Review of a minibinder against gamma-glutamylaminecyclotransferase

A leucine on a loop of the target, gamma-glutamylaminecyclotransferase, marks this site, offering a hydrophobic side chain right beside an aspartate. An 89-residue helical minibinder meets it with its third and fourth helices. All structures and effects on binding described here come from computation, not experiment.

Target sequence: MAHVFVYGTLKRGQPNHKVMLDGAHGSAVFRGRGRTAEPYPLVIAGEYNIPRLLQLPGRGRCVAGEIYEVDEKMLRFLDDFEGCPDLYQRTAVRVRVLEWEGGARPGDSLRCFVYSTATYAPEWVHLPYHDSYDSEGAHGLRYHPREAR

Starting binder: MTRIERYERFVRRLRREMRRAGGPSPRLDRRLVREMREAIRDAAEEGDEEIRYRLARLALRAYRAVAPFLSAEGKRDLVLRLRELNAQL

The predicted pose of the binder on its target:
């Protein structure tokens, strides 16, 4: 079992959350909420307004998200879903725990896997930095599946 | 031939070609980036969501086959394009 921190479309109430719920992919159990202990740029970028966490620790903001406990099958599925290692990379980050469910709190922080990228358009570092993501958020940049084209 | 079948042949051809390639070169890099850009653009034009998903996965496989022969600039360009294609899933 491993902990995965999700900050984008995989969160509860977000467009791809159902991916976490599908038992065919493995097991993912919601454990709590947290924020990255270090700042990272969370930008909404590209033609489809995808939230992207850039591997630039120390820039941006401490990013809010959800902590899931996942089995090995789900971890392999998420790696594939995120196109790892080519499109996104799975790295470990420290997450400051804000809320916890389903047992004893693991302390003030824990190490989680997160999907982020070291490969980004140079202009993305000048986009607004967010501390959280909501596809229906005030930024006005809606997540758009391609069926609308 | 269906679009899926055409892409499957494309991936197989690239894998075979890369196995026989002597190594990276600027000429090979430019050709591969051009071919991959065209393939990604074609996949993005597919209107059927299920087929487009399958094409995006095949495009990623094609990229993985050619990546060892690409420049850093070529890789970055294609990764950005593949992420846009993959984003609609």
């Amino acid at each position: 079992m491993a902990h995965v921190f999700v900050y984008g479309t995989l969160k509860r109430g977000q467009p791809n959350h159902k991916v976490m719920l599908d038992g065919a992919h493995g097991s993912a159990v919601f454990r709590g909420r947290g924020r990255t202990a270090e700042p990272y740029p969370l930008v909404i970028a590209g033609e489809y307004n995808i939230p992207r966490l850039l591997q630039l620790p120390g820039r941006g903001r401490c990013v809010a998200g959800e902590i899931y406990e996942v089995d090995e099958k789900m971890l392999r599925f998420l790696d594939d879903f995120e196109g790892c290692p080519d499109l996104y990379q799975r790295t470990a980050v420290r997450v400051r725990v804000l809320e916890w469910e389903g047992g004893a709190r693991p302390g003030d922080s824990l190490r989680c896997f997160v999907y982020s990228t070291a490969t980004y358009a140079p202009e993305w570092v000048h986009l607004p930095y967010h501390d959280s993501y909501d596809s229906e958020g005030a930024h006005g940049l809606r997540y758009h599946p391609r069926e609308a084209r | 031939m269906t679009r899926i079948e055409r892409y499957e042949r494309f991936v197989r051809r690239l894998r075979r070609e890369m196995r026989r390639a002597g190594g990276p070169s600027p000429r090979l890099d430019r050709r591969l980036v051009r071919e991959m850009r065209e393939a990604i653009r074609d996949a993005a034009e597919e209107g059927d969501e299920e087929i487009r998903y399958r094409l995006a996965r095949l495009a990623l496989r094609a990229y993985r086959a050619v990546a060892p022969f690409l420049s850093a600039e070529g890789k970055r360009d294609l990764v950005l394009r593949l992420r846009e294609l993959n984003a609609q899933l």

That leucine is target Leu87, initially surrounded by binder Leu60, Val79, Leu82, Arg83 and Asn86. Nearby, binder Arg57 and Arg64 form salt bridges with target Asp80 and Asp86, respectively. Each round modifies the baseline, meaning the best design so far, and is judged against it.

Round 1 changes binder Leu89 to Asn, which is predicted to stabilize the complex. At the binder's C-terminus, the leucine only grazes target Asn16 and Tyr143. Asparagine rests against target Tyr88 and hydrogen bonds to Tyr7 and the backbones of Thr9 and Pro51, suggesting that a polar residue suits these surroundings better. Asn89 enters the baseline.

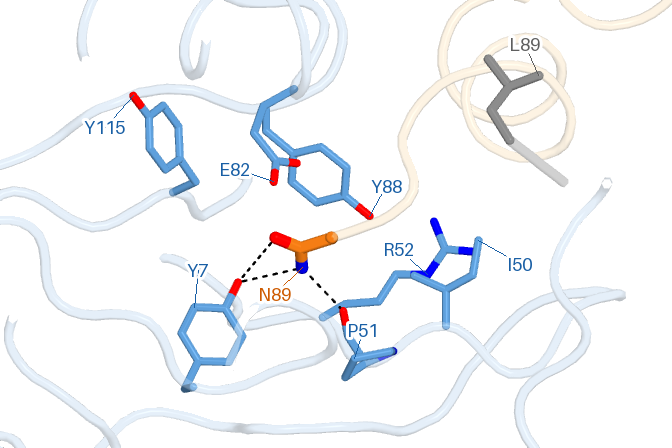
Binder Leu89 (gray, overlaid on the new pose) to Asn (orange), with target residues including Tyr7, Pro51 and Tyr88 in blue. Dashes in these pictures mark polar contacts in a single prediction; the text counts only contacts that most of the models share.

Round 2 takes binder Asn89 to Gln, with no expected effect on stability. The longer amide keeps the bonds to target Tyr7 and Thr9, loses the one to Pro51 and adds others to Glu82 and the Tyr115 backbone. The extra contacts bring no evident advantage, so Asn89 stays.

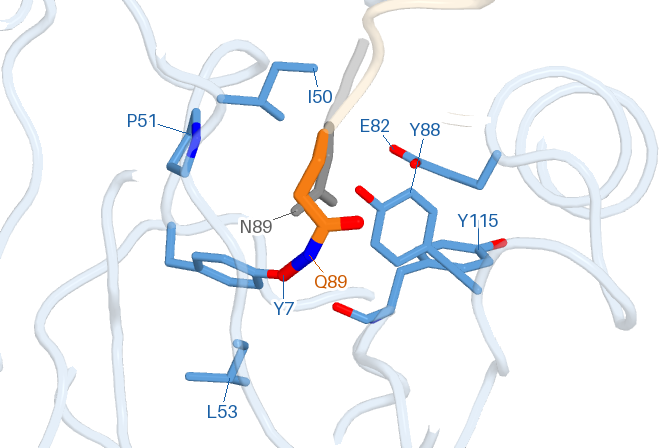
Binder Asn89 to Gln, with target Tyr7, Pro51, Glu82 and Tyr115.

In round 3, binder Glu84 to Asp in the fourth helix is expected neither to help nor to hurt. The shorter acid gives up contact with target Gly46 and a hydrogen bond to the Glu47 backbone. It still touches target Tyr48 and pairs with target Arg52, which may be enough. The baseline keeps Glu84.

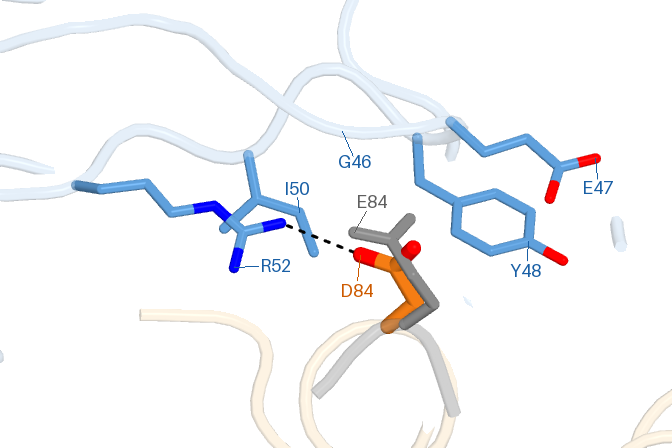
Binder Glu84 to Asp, with target Gly46, Glu47, Tyr48 and Arg52.

Round 4 changes binder Arg83 to Gln and is predicted to stabilize the complex greatly. This fourth-helix arginine hydrogen bonds to target Thr117 and the backbones of Leu87 and Thr119, but holds its positive charge near target Arg52. Glutamine keeps the Thr117 and Leu87 bonds and forms one with Arg52 itself. Turning a repulsion into a hydrogen bond probably explains the gain, and Gln83 is carried forward.

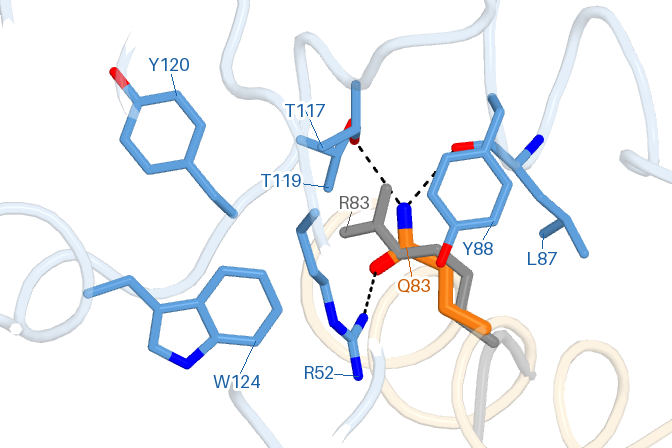
Binder Arg83 to Gln, with target Arg52, Leu87, Thr117 and Thr119.

Binder Tyr63 to His, in round 5, leaves predicted stability about where it is. Either ring lies against target Asp86 from the third helix, so this contact does not seem to require tyrosine. The baseline is unchanged.

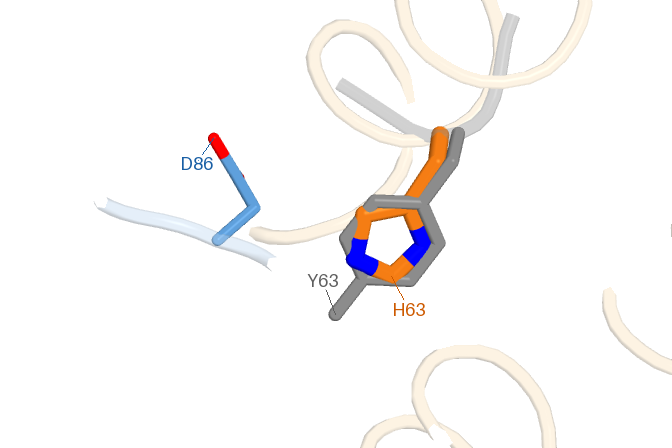
Binder Tyr63 to His, beside target Asp86.

Round 6 combines binder Leu60 to Ile with Gln83 to Asp, and the pair is expected to hurt. Isoleucine preserves the third helix's contact with target Leu87. Aspartate gains a salt bridge to target Arg52 but loses glutamine's hydrogen bonds to Thr117 and the Leu87 backbone. An amide can donate as well as accept hydrogen bonds, which may matter more here than charge, although the isoleucine could share the blame. Neither change is kept.

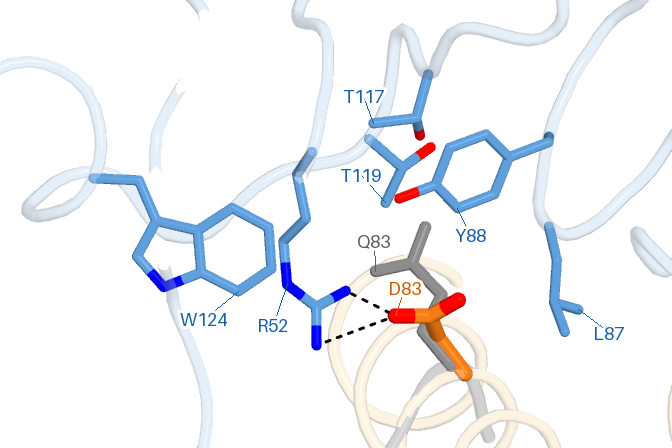
Binder Gln83 to Asp, with target Arg52, Leu87 and Thr117.

In round 7, binder Arg64 to Gln and Leu80 to His are together predicted to destabilize the complex severely. On the third helix, a hydrogen bond to target Asp86 replaces arginine's salt bridge, and the bond to the Cys84 backbone disappears. On the fourth, histidine still meets target Thr119, Tyr120 and Ala121 but lacks leucine's contact with Trp124. The lost charge pair, the poorer hydrophobic fit or both could be responsible. Both changes are dropped.

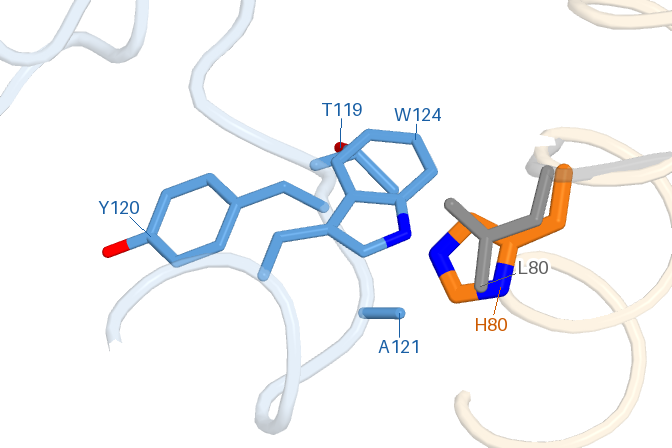
Binder Leu80 to His, with target Thr119, Tyr120, Ala121 and Trp124.

Round 8 tries binder Tyr63 to Met, and the prediction is neutral. Methionine leans on target Asp86 as tyrosine and histidine do, which suggests that even the ring is optional. Tyr63 remains.

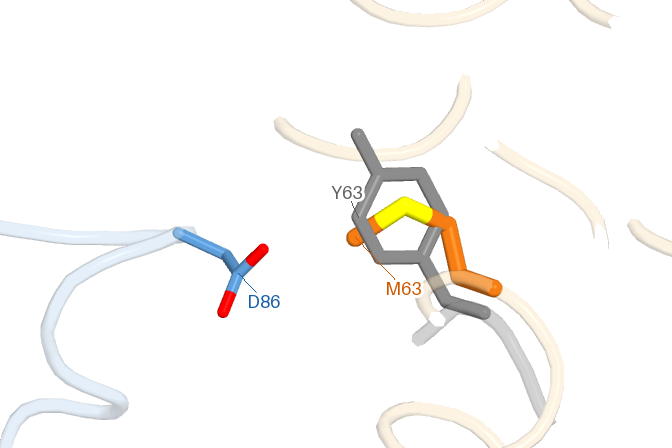
Binder Tyr63 to Met, beside target Asp86.

Changing binder Ala87 to Phe in round 9 is expected to make little difference. Near the end of the fourth helix, alanine only brushes target Ile50 and Tyr143. Phenylalanine instead reaches target Gly83 and Leu87, and its backbone bonds to Tyr88. The contacts do not explain why this yields no gain, and alanine stays.

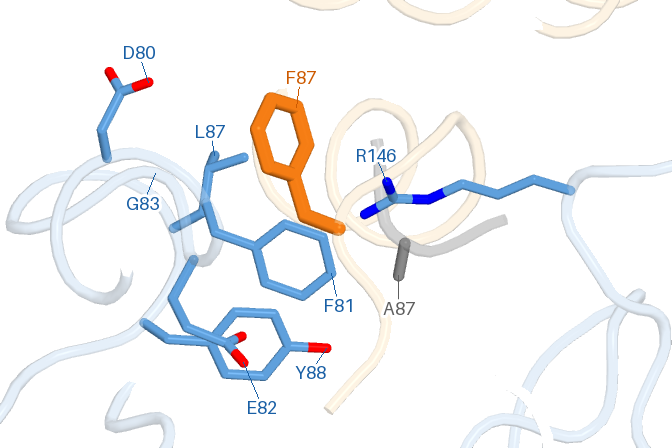
Binder Ala87 to Phe, with target Gly83, Leu87 and Tyr88.

Round 10 pairs binder Gln88 to Leu with Asn89 to Arg, for no appreciable change in predicted stability. In the current baseline, Gln88 skims target Tyr143, and Asn89 no longer holds its earlier contacts consistently. Leucine settles against target Tyr48 and Arg146, while arginine touches Phe81 and bonds to its backbone. The binder's tail may have several comparable arrangements. The baseline stands.

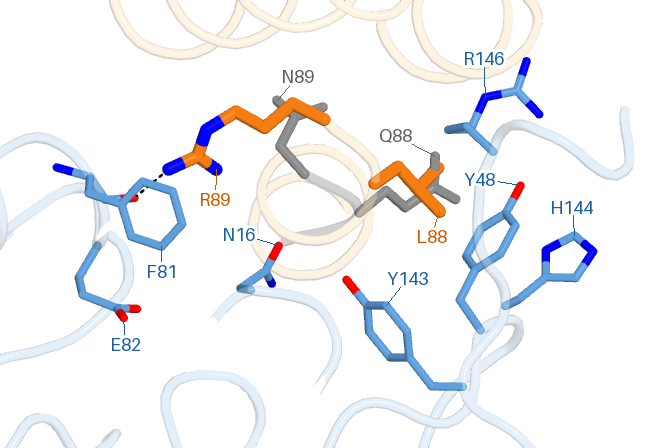
Binder Gln88 to Leu and Asn89 to Arg, with target Tyr48, Phe81 and Arg146.

Round 11 changes binder Val79 to Ala, which is expected to hurt. From the fourth helix, valine spans target Leu87 and Thr119, whereas alanine scarcely reaches either. Hydrogen bonds gained by binder Gln83 and Asn89 do not make up the difference, so valine's methyl groups appear to fill useful space. Val79 is retained.

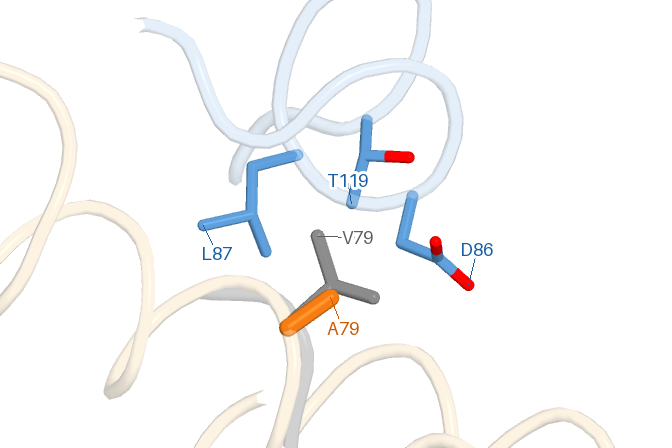
Binder Val79 to Ala, with target Asp86, Leu87 and Thr119.

In round 12, binder Ala44 to His is predicted neither to stabilize nor to destabilize the complex. This second-helix alanine makes only glancing contact with target Arg146, and histidine finds Tyr48 instead. The position may be too peripheral to matter much, and the change is not adopted.

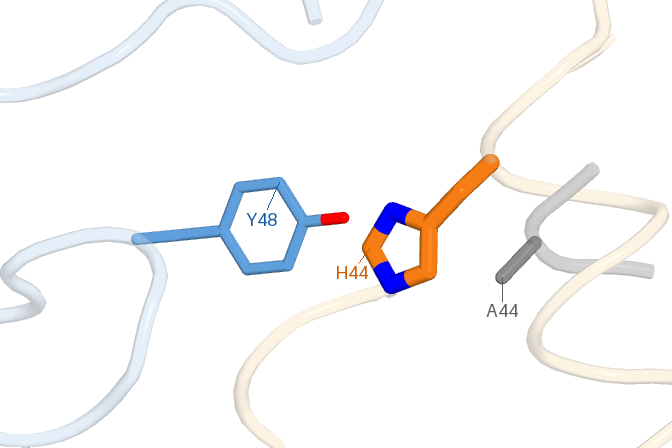
Binder Ala44 to His, beside target Tyr48.

Round 13 reverses a charge with binder Arg76 to Glu, and no real effect on binding is expected. Arginine extends from the fourth helix over target Thr119 and Pro122, while glutamate has just a light touch on Thr119 and Tyr120. Neither charge seems preferred beside these uncharged residues. Arg76 stays.

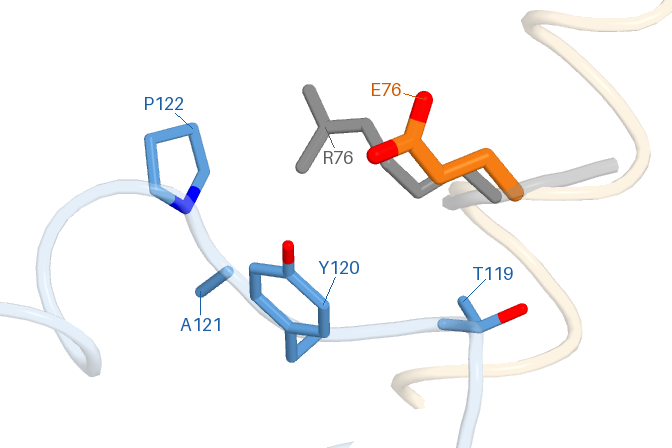
Binder Arg76 to Glu, with target Thr119, Tyr120 and Pro122.

Binder Arg76 to Ala, in round 14, is also predicted to be neutral. Alanine loses target Pro122 and hardly meets Thr119. Taken with the glutamate result, this suggests that arginine's packing contributes little. The baseline is left alone.

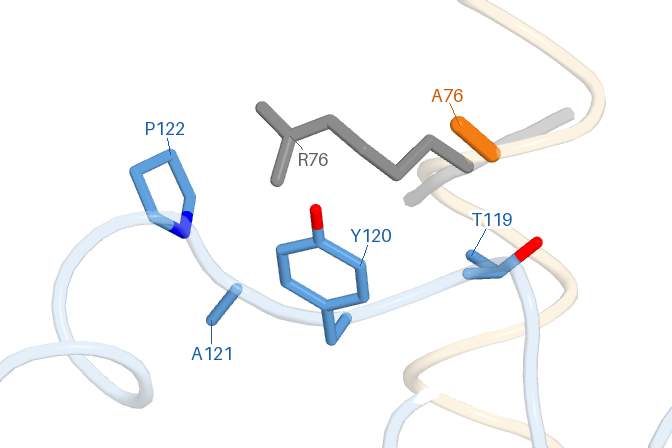
Binder Arg76 to Ala, with target Thr119 and Pro122.

Round 15 changes binder Glu49 to Met, which is expected to leave binding much the same. The third-helix glutamate sits near another acid, target Glu147, and methionine replaces that pairing with an uncharged contact. Unlike round 4, removing an apparent repulsion brings nothing, perhaps because water already screens these charges. Glu49 remains.

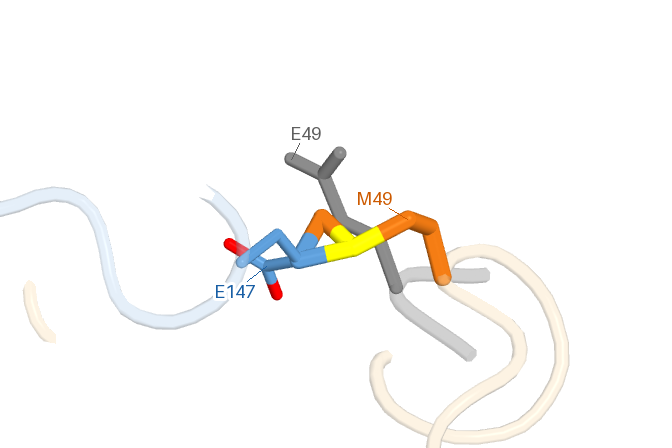
Binder Glu49 to Met, beside target Glu147.

Round 16 makes binder Arg64 to Asn and Ala87 to Val together, and is predicted to destabilize the complex. Asparagine loses arginine's hold on target Asp86 and Cys84, while valine's backbone gains a hydrogen bond to target Asn16. The missing salt bridge is a plausible cause, as in round 7, but neither round tests position 64 alone. The pair is discarded.

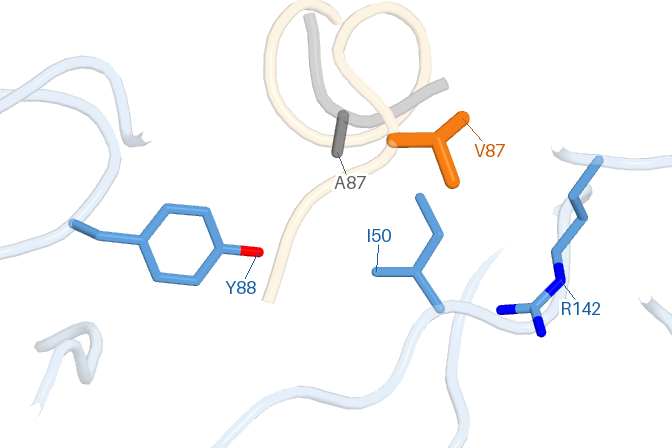
Binder Ala87 to Val, with target Ile50, Tyr88 and Arg142.

In round 17, binder Arg52 to Phe and Arg57 to Tyr, both in the third helix, are expected to hurt badly. Phenylalanine loses the contact with target Arg146, and tyrosine offers target Asp80 a hydrogen bond in place of a salt bridge. Binder Arg64 also loses its bridge to target Asp86. Weaker pairing with these acids may explain the result, though the changes cannot be separated. Both arginines stay.

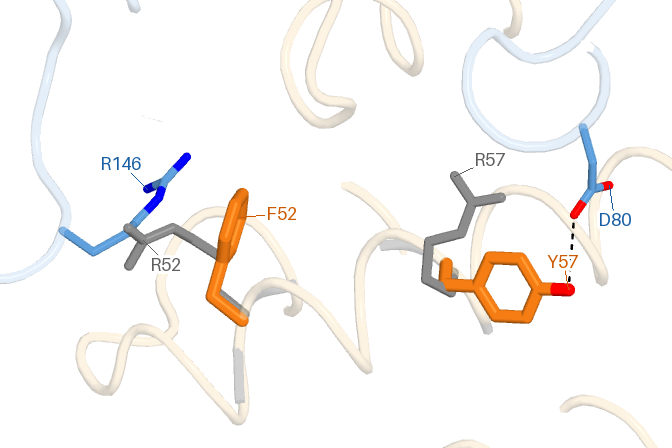
Binder Arg52 to Phe and Arg57 to Tyr, with the old binder overlaid on the new pose beside target Asp80 and Arg146.

Round 18 changes binder Leu82 to Tyr, which is predicted to destabilize the complex greatly. Both side chains reach target Leu87 from the fourth helix, but with tyrosine present, binder Gln83 no longer rests against that leucine. This alone hardly explains so large an effect. The bigger, more polar ring may fit poorly between binder and target, and Leu82 is kept.

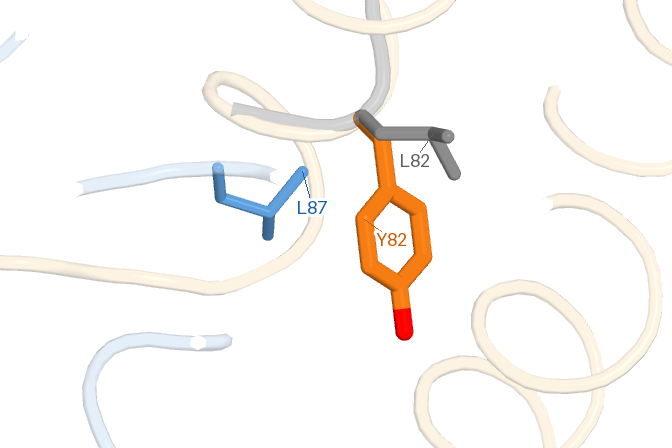
Binder Leu82 to Tyr, beside target Leu87.

Round 19 combines binder Ala56 to Tyr with Asn86 to Lys, and the pair is expected to help. Tyrosine reaches target Leu87 from a third-helix position where alanine makes no lasting contact. On the fourth helix, lysine gives up asparagine's contact with Leu87 for a salt bridge to target Glu82 and a hydrogen bond to the Phe81 backbone. The binder also moves on the target, so the gain could reflect the new packing, the charge pair or the altered fit. Both changes enter the baseline.

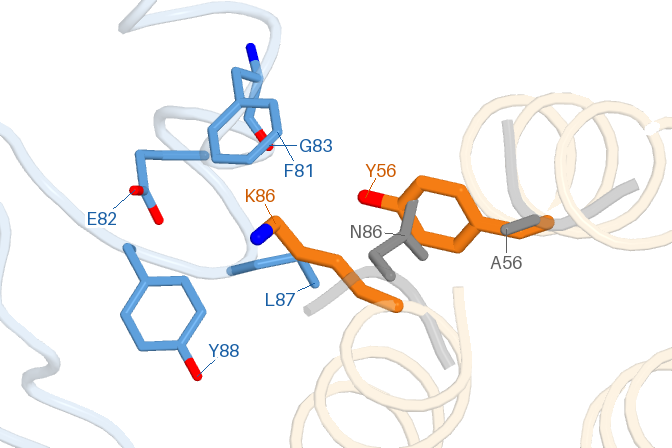
Binder Ala56 to Tyr and Asn86 to Lys, with target Phe81, Glu82 and Leu87.

This design is the best overall, carrying Ala56 to Tyr, Arg83 to Gln, Asn86 to Lys and Leu89 to Asn. It is predicted to form a far more stable complex than the starting binder, and its interface is modelled with confidence.

Final binder: MTRIERYERFVRRLRREMRRAGGPSPRLDRRLVREMREAIRDAAEEGDEEIRYRLYRLALRAYRAVAPFLSAEGKRDLVLRLQELKAQN

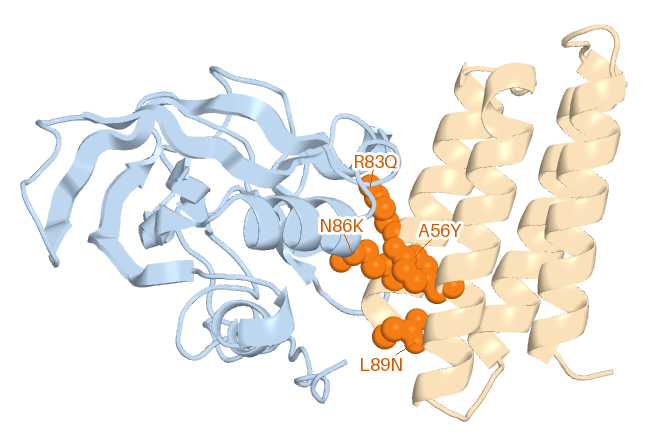
The final complex, with the target in pale blue, the binder in pale orange and side chains that differ from the start as orange spheres.

The predictions favor a binder that fits closely around target Leu87, here through Tyr56, Leu60, Val79 and Leu82. Size appears to matter in both directions, since alanine at 79 and tyrosine at 82 are each expected to hurt. Binder Leu80 extends the hydrophobic surface to target Trp124 and is worth preserving, although its replacement is tested only alongside another change.

At binder position 83, they favor a neutral amide that hydrogen bonds to target Arg52, Thr117 and the Leu87 backbone. Arginine there is best avoided and aspartate is suspect, while either acid serves at neighboring position 84. Positive side chains at binder positions 57, 64 and 86 appear to suit target Asp80, Asp86 and Glu82, respectively, though that evidence all comes from paired changes.

At binder position 89, an amide is favored over leucine, even though its early contacts do not persist in the final model. Positions 44, 49, 63, 76 and 88 tolerate the substitutions tried, as 87 does phenylalanine, and added contacts there bring no predicted gain. These offer room for variation, provided the snug fit around target Leu87, the adjacent hydrogen bonds and the salt bridges to the target's acids stay intact.